Biochemist: The target is an SIS domain-containing protein from Actinomycetes: MDRTPSASSGTADPAPAGGPGALMRSEIAEQPGRWSDLLTTGHDALEQASALLRDARPELIVLAARGSSDHAAQYAQYLVHHRLGIPAMLATPSSISQDAGHLTYPRAVMVAVSQSGQSPDLLATVEDARAGGVPVIAVSNDASSALAGLADVHVDVGAGPERSVAATKTYTGEVLALRQLVMGASGGPELDVDGLLASARAVLAAMDEQAVAAAAALDRADRVLVVGRGLSMGSAKEGALKLMETCALAASGWSAADATHGPLGQVVEGTTVLALTAGARSRDSVLELARAAAAQGGRVVTVLDDARLDGVDDGWARGVLPRPADDLAPLLEILPIQRVALELALRRGLDPDHPRGLRKVTLTR

The starting binder is: NDLYDMLRDVLETSGLMDNVPPEDEEEIDEKLKELASPDGEVDLGEIFEQAEKFDIDAQEFLELFLNEVAAARRAARRQ

Folding the sequences together gives this model.
Amino acid sequence: MDRTPSASSGTADPAPAGGPGALMRSEIAEQPGRWSDLLTTGHDALEQASALLRDARPELIVLAARGSSDHAAQYAQYLVHHRLGIPAMLATPSSISQDAGHLTYPRAVMVAVSQSGQSPDLLATVEDARAGGVPVIAVSNDASSALAGLADVHVDVGAGPERSVAATKTYTGEVLALRQLVMGASGGPELDVDGLLASARAVLAAMDEQAVAAAAALDRADRVLVVGRGLSMGSAKEGALKLMETCALAASGWSAADATHGPLGQVVEGTTVLALTAGARSRDSVLELARAAAAQGGRVVTVLDDARLDGVDDGWARGVLPRPADDLAPLLEILPIQRVALELALRRGLDPDHPRGLRKVTLTR
Amino acid sequence: NDLYDMLRDVLETSGLMDNVPPEDEEEIDEKLKELASPDGEVDLGEIFEQAEKFDIDAQEFLELFLNEVAAARRAARRQ
């Protein structure tokens, strides 16, 4: 029996109803609407953040984040390189160098990314940067947070309360906010908002039809390698995290650029490779790695590719979209992975909505 | 305890402890013993939370640990 999402029809829904995964399912479905809210209600904050970045004329952008927010920061790192042509570094919030009592960053801007805006390590990092005269942009889901209060500009991603342990809508809100920040600072092309939202809805509708069967097929894997490159590297790491935290599945994110020493050495019978092939720039190198993995006995699944490919039998959301722009692919390619992670968790008898689930990992079972 | 040994070995051999202050090492070992149930179980959510508390890369730690679990399960199936 299929369960309907709990969001909807009654004005008097007294409590969250629903079986396992109902929160995660609803939060995944909210994403297109929340992106619309960020791009409209959040427009002025996004413009202020872009203006700060343009006016500072930085020689370096310092990205500070944790967890899923770090994966959004990794996306931003590649986008800064491509669009602004300056270095961007990922900073550890507890960085040993911050204890020196000053920052050595000549003309830097810090961009701090956090879902809650309450991490003590991140707050300390931001305070040290401000003491050194470094302007701070914060991207978070809580305008009342301590982080928002410390920043020169705060961008509220506007994702609303995220109650599931496995972050979905806040993550993509962070990616979208960071994209808009960098594109605004670089004079990039205006976003086709209606097109983006329609694409997201089409991908989610396709996964409504595919996710259960995709999860059943993935359930046979002992290990999953999620492979991307460049702008899709954050998606690869985020996809692996969703599978680990919701399904207790051995998963890791890899760059196709690391093929000589990493992912191919890990491919045996029982390995599944999720190949992030939506972005044009990364597609050929990701496919090259995926085909090498198949030759070693790995199973390959493409994510959001526009084509049927010889030797690659499986695809999630294949042919649903024309190939998206490379900088938008990360917003779209993660959606199939979120949906499959949800269904796989449910198939394994896990509840991704509750952080202290009863399912435990054992060596013998 | 095989799970405790596995968790400790992953941390010691991976470089994940490189930036951890020496004064925190004993507390981390105590937490690993608490995380690794005598029944041979471990809670992944608690691993993630404790790794973040100690500024250990939680995702890399989970990746390495779960890979070792998968390898151990594969070896057990061959017996």

Structural biologist: Every structure and effect on binding here comes from computation, not experiment.

Biochemist: Do the binder substitutions Ile28Val, Gln59Glu, Leu62Met and Ala76Arg together strengthen, weaken or preserve binding? Gln59 hydrogen-bonds to the target's His71 and Lys237 backbone and rests against Leu241 and Met244. Leu62 grazes Met244; the others lack lasting contacts.

Structural biologist: They strengthen it, by this estimate, making this mutant the baseline. Glu59 keeps target His71 and Leu241, Met62 settles against Met244, and Arg76 reaches Leu363. The added packing may help, though no substitution can be credited alone.

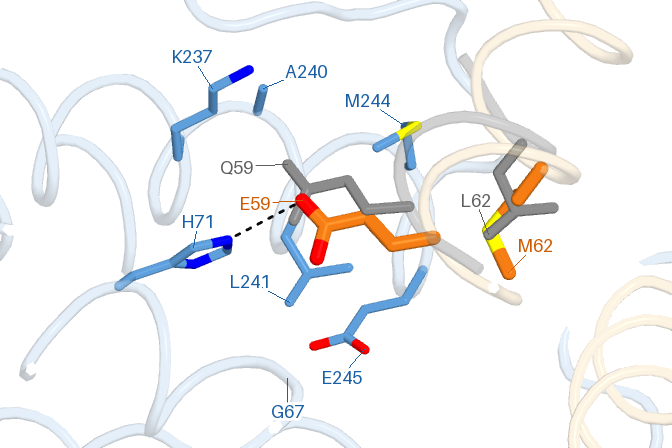
Gln59Glu and Leu62Met near target His71, Leu241 and Met244, with old side chains gray, new ones orange and target residues blue. Here and below, any dashes link polar atoms that lie close in one sampled model; only those that persist from model to model count as bonds in the text.

Biochemist: Does a mutant with Asn19Gln, Val42Trp and Glu52Tyr gain or lose affinity? Val42 pairs backbones with target Val361, Asn19 brushes target Ser94 and Gln98, and Glu52 has no steady partner.

Structural biologist: It loses much of its predicted affinity. The binder shifts, with Trp42 on target Leu358 and Tyr52 on target Arg66. Its backbone hydrogen bonds to Val361 and Arg359 disappear, perhaps because the bulky indole doesn't fit the original arrangement.

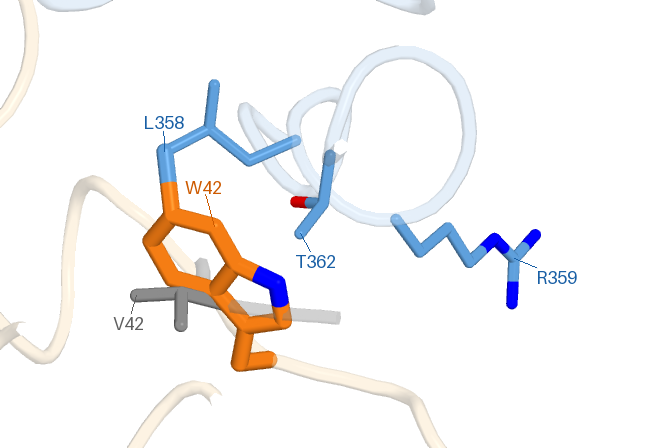
Val42Trp near target Leu358 and Arg359, with the old binder laid onto the new pose.

Biochemist: Binder loop residue Asp43 lies against target Gly357. Is binding increased, decreased or unchanged with Asp43Glu?

Structural biologist: Decreased, in the prediction. The longer side chain forms a salt bridge with target Lys360, but binder Leu44 loses its backbone pairing with Arg359, which may outweigh that gain.

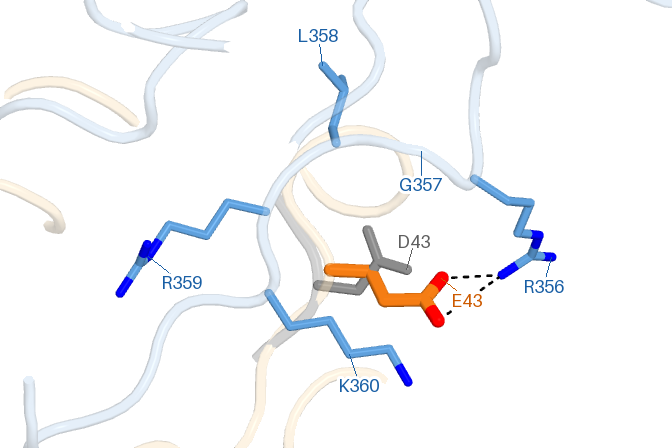
Asp43Glu near target Gly357, Arg359 and Lys360.

Biochemist: What's your estimate for Asp43Glu combined with Asp24Ser and Phe48Met, at two binder positions without steady target contacts?

Structural biologist: Binding strengthens, by this estimate, and all three join the baseline. Glu43 now stays against target Gly357 and engages Arg359 through a salt bridge and a hydrogen bond to its backbone, while Met48 grazes Glu245. The glutamate's effect apparently depends on its surroundings.

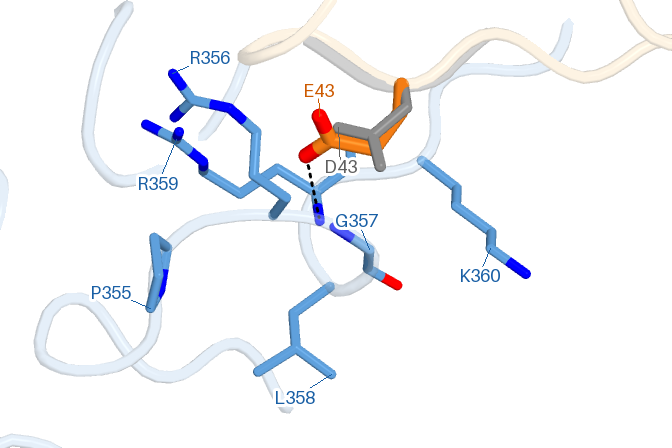
Asp43Glu in the combined mutant, beside target Gly357 and Arg359.

Biochemist: Is affinity gained or lost with Met48Asn, Glu49Tyr and Arg73Val? Met48 grazes target Glu245, Glu49 has no steady partner, and Arg73 hydrogen-bonds to the target's Thr362 backbone while lying along Leu363 and Arg365.

Structural biologist: Predicted affinity falls sharply. No reliable pose emerges, so new contacts can't be described. Valine lacks arginine's reach and hydrogen-bond donors, a plausible cause, but the other substitutions may contribute.

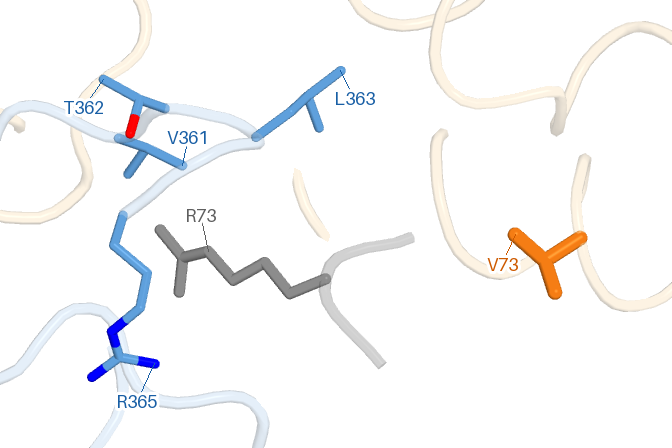
Arg73Val near target Thr362, Leu363 and Arg365, with the mutant laid onto the earlier pose.

Biochemist: How would you classify Met6Ile, Glu41Asn and Glu68Arg? Met6 touches target Leu363, Glu41 forms a salt bridge with Lys360 and touches Thr362, and Glu68 makes no lasting contact.

Structural biologist: Predicted binding is increased, so this becomes the baseline. Asn41 rests against target Lys360, and Ile6 only skims Leu363, which binder Asp2 now contacts. These changes don't clearly explain the gain.

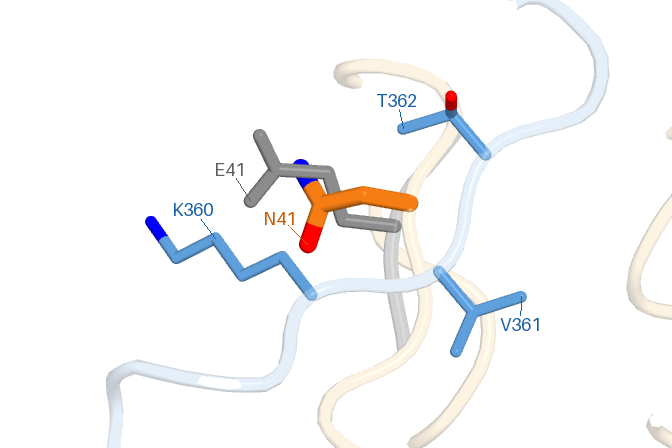
Glu41Asn near target Lys360 and Thr362.

Biochemist: Given that light touch on target Leu363, does Ile6Ser strengthen, weaken or preserve binding?

Structural biologist: It weakens it greatly, by this estimate. Ser6 still skims Leu363, but binder Asp2 loses that contact, and binder Glu43 and Leu44 lose contacts with Arg359. Methionine and isoleucine are both hydrophobic, so this position may support the binder's own packing.

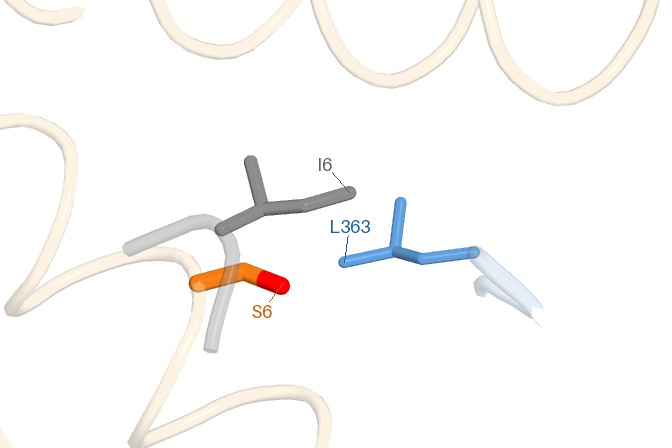
Ile6Ser beside target Leu363.

Biochemist: Do Asn67Ser, Arg73Phe and Arg77Thr gain or lose affinity? In the baseline, Asn67 hydrogen-bonds to target Arg223, Arg73 holds the target's C-terminal tail, and Arg77 forms a salt bridge with Asp222.

Structural biologist: The model predicts a large loss. In a shifted pose, Ser67 brushes target Ala250, Phe73 meets Thr364, and Thr77 has no steady partner. Binder Val42 also loses its backbone pairing. Removing several polar anchors probably lets the binder slip.

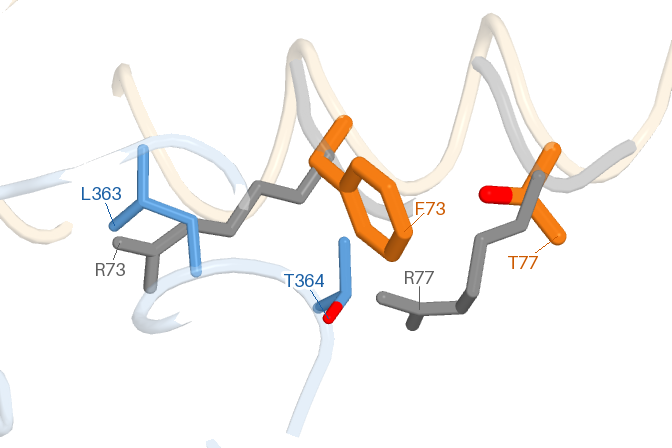
Arg73Phe and Arg77Thr with target Leu363 and Thr364, the old binder laid onto the new pose.

Biochemist: Is binding increased, decreased or unchanged with Leu3Tyr, Gly45Asp and Arg76Leu? Leu3 and Arg76 both contact target Leu363, and Gly45 just reaches Arg359.

Structural biologist: Greatly decreased, as computed. Tyr3 moves to target Val361, hydrogen-bonding to its backbone, Asp45 grazes Pro355 and Arg356, and Leu76 keeps Leu363. Binder Glu43 loses its hydrogen bonds to the tail, which may account for the drop.

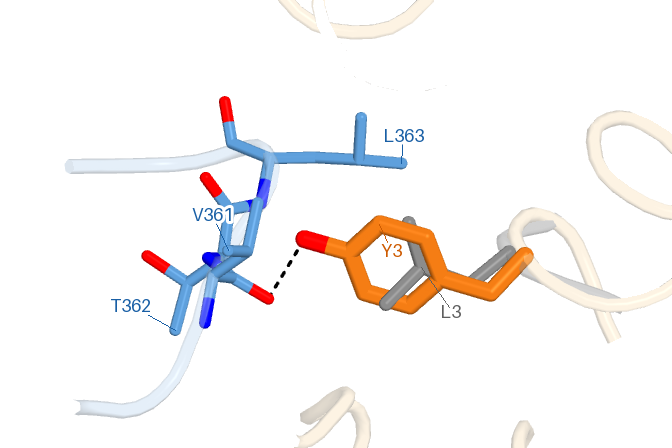
Leu3Tyr near target Val361 and Leu363.

Biochemist: What do you expect from Leu44Tyr, Phe65Leu and Val69Ser? Leu44 contacts target Ala248 and pairs with Arg359. Phe65 and Val69 press against target Val361, and Val69 also meets Leu363.

Structural biologist: Much weaker binding, by this estimate. The pose changes: Tyr44 lies against target Glu245 and Gly357, Leu65 meets Leu358, and Ser69 hydrogen-bonds to the Thr362 backbone. Target Val361 loses these hydrophobic neighbours and its pairing with binder Val42, probably unseating the tail.

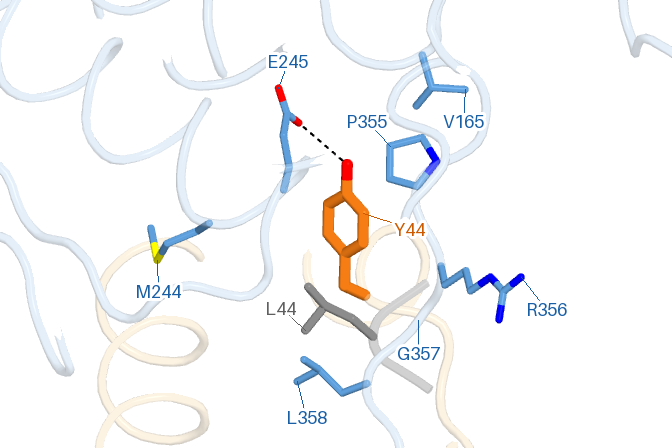
Leu44Tyr near target Glu245, Gly357 and Leu358.

Biochemist: Binder Ile47 has no steady target contact. Does Ile47Met gain or lose affinity?

Structural biologist: It gains predicted affinity and enters the baseline. Met47 makes no lasting contact either, so the interface offers no explanation.

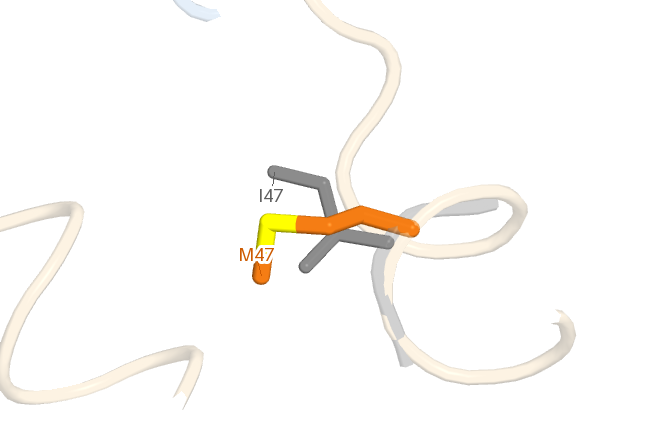
Ile47Met, with no target residue close enough to draw.

Biochemist: How would you classify Asp2Phe, Leu44Trp, Asp55Ser and Leu66Met? Asp2 touches target Leu363, Leu44 holds Ala248 and Arg359, and Asp55 sits near the target's like-charged Asp121. Leu66 nestles among target Met244, Ala248, Ala250 and Val361.

Structural biologist: Predicted binding is greatly decreased, with no dependable pose to inspect. Tryptophan at 44 or methionine at 66 may fit poorly where leucine sat, outweighing any relief of charge repulsion.

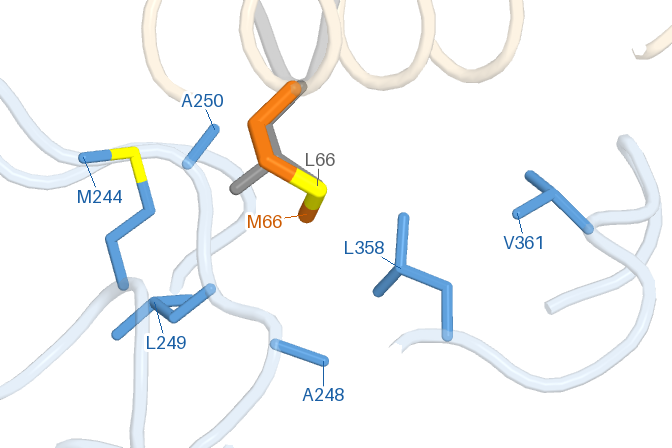
Leu66Met among target Met244, Ala248, Ala250 and Val361.

Biochemist: Would Val42Trp, Glu43Asn and Glu59Thr strengthen, weaken or preserve binding? Val42 and Glu43 hydrogen-bond to the backbone of the target's tail, while Glu59 engages target His71 and Leu241.

Structural biologist: They weaken it severely, by this estimate. The binder shifts, Trp42 pairs with target Leu358 instead of Val361, Asn43 meets Pro355, and Thr59 only grazes Met244. Both Trp42 mutants lose the original pairing, which casts suspicion on tryptophan without isolating it.

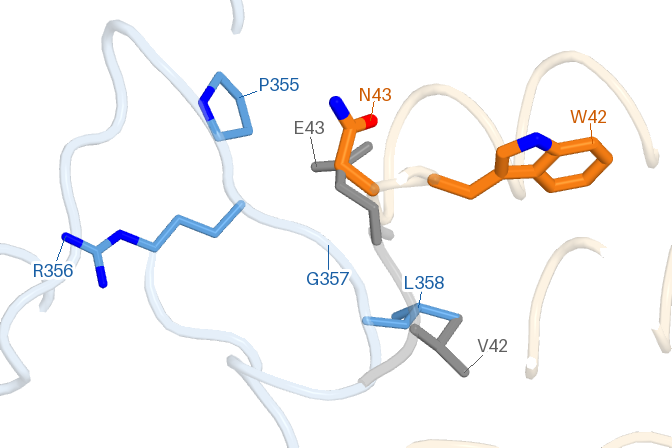
Glu43Asn and Val42Trp near target Pro355 and Leu358, with the old binder laid onto the new pose.

Biochemist: Binder Asp18 sits in a loop without lasting target contacts. Is affinity gained or lost with Asp18Leu?

Structural biologist: Lost, by a wide predicted margin. Leu18 has no steady partner either, yet binder Glu43 loses its hydrogen bonds to target Gly357 and Arg359. The effect seems indirect, and the contacts don't reveal how it arises.

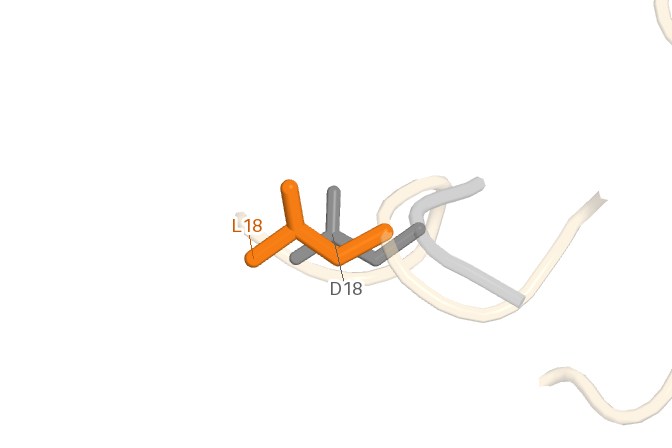
Asp18Leu, with no target residue near enough to show.

Biochemist: Is binding increased, decreased or unchanged with Lys53Glu, Glu59Met, Asn67Leu and Arg77Glu? Lys53 lacks a steady partner, Glu59 hydrogen-bonds to target His71, Asn67 to Arg223 and the Ala251 backbone, and Arg77 pairs with Asp222.

Structural biologist: Decreased, in the prediction. In a shifted pose, Met59 lies against target His71, Lys237, Ala240, Leu241 and Met244, and Leu67 against Arg223 and Ala250, while Glu77 loses the salt bridge. The extra packing apparently doesn't repay the lost polar bonds.

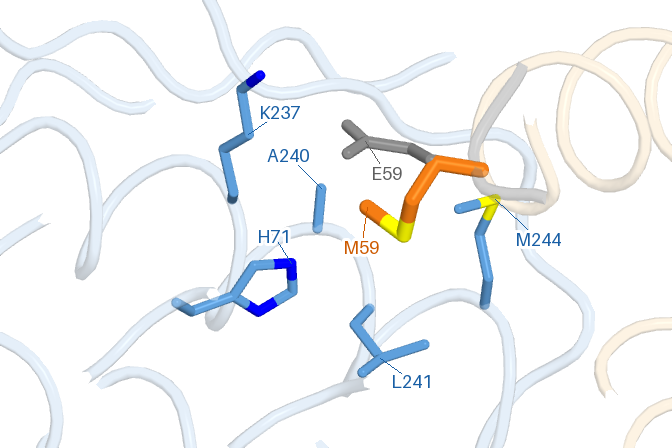
Glu59Met near target His71, Leu241 and Met244, with the old binder laid onto the new pose.

Biochemist: Which design comes out best overall?

Structural biologist: The Ile47Met baseline, which also carries Met6Ile, Asp24Ser, Ile28Val, Glu41Asn, Asp43Glu, Phe48Met, Gln59Glu, Leu62Met, Glu68Arg and Ala76Arg. Its interface is modelled confidently, and it is predicted to bind far better than the start: NDLYDILRDVLETSGLMDNVPPESEEEVDEKLKELASPDGNVELGEMMEQAEKFDIDAEEFMELFLNRVAAARRARRRQ

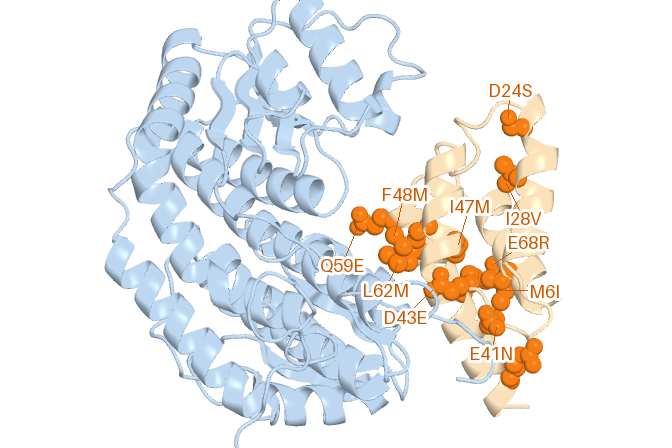
The final complex, target pale blue and binder pale orange, with side chains that differ from the start as orange spheres.

Biochemist: So what does this target want from a binder?

Structural biologist: The predictions favor holding its tail in register, with binder Val42 and Leu44 pairing backbones with target Val361 and Arg359, supported by Glu43. Hydrophobic binder residues Phe65, Leu66 and Val69 surround Val361, while Leu3, Arg73 and Arg76 cover target Leu363.

They also favor nonpolar side chains at binder positions 62 and 66 against target Met244, with polar anchors nearby: Glu59 to target His71, Asn67 to Arg223, Arg73 to the Thr362 backbone and Arg77 to Asp222.

They disfavor bulky aromatics at binder positions 42 and 44 and removal of those anchors, though that evidence comes from combined substitutions. Serine at 6 and leucine at 18 are each costly alone, so little contact with the target doesn't mean a position is free to change.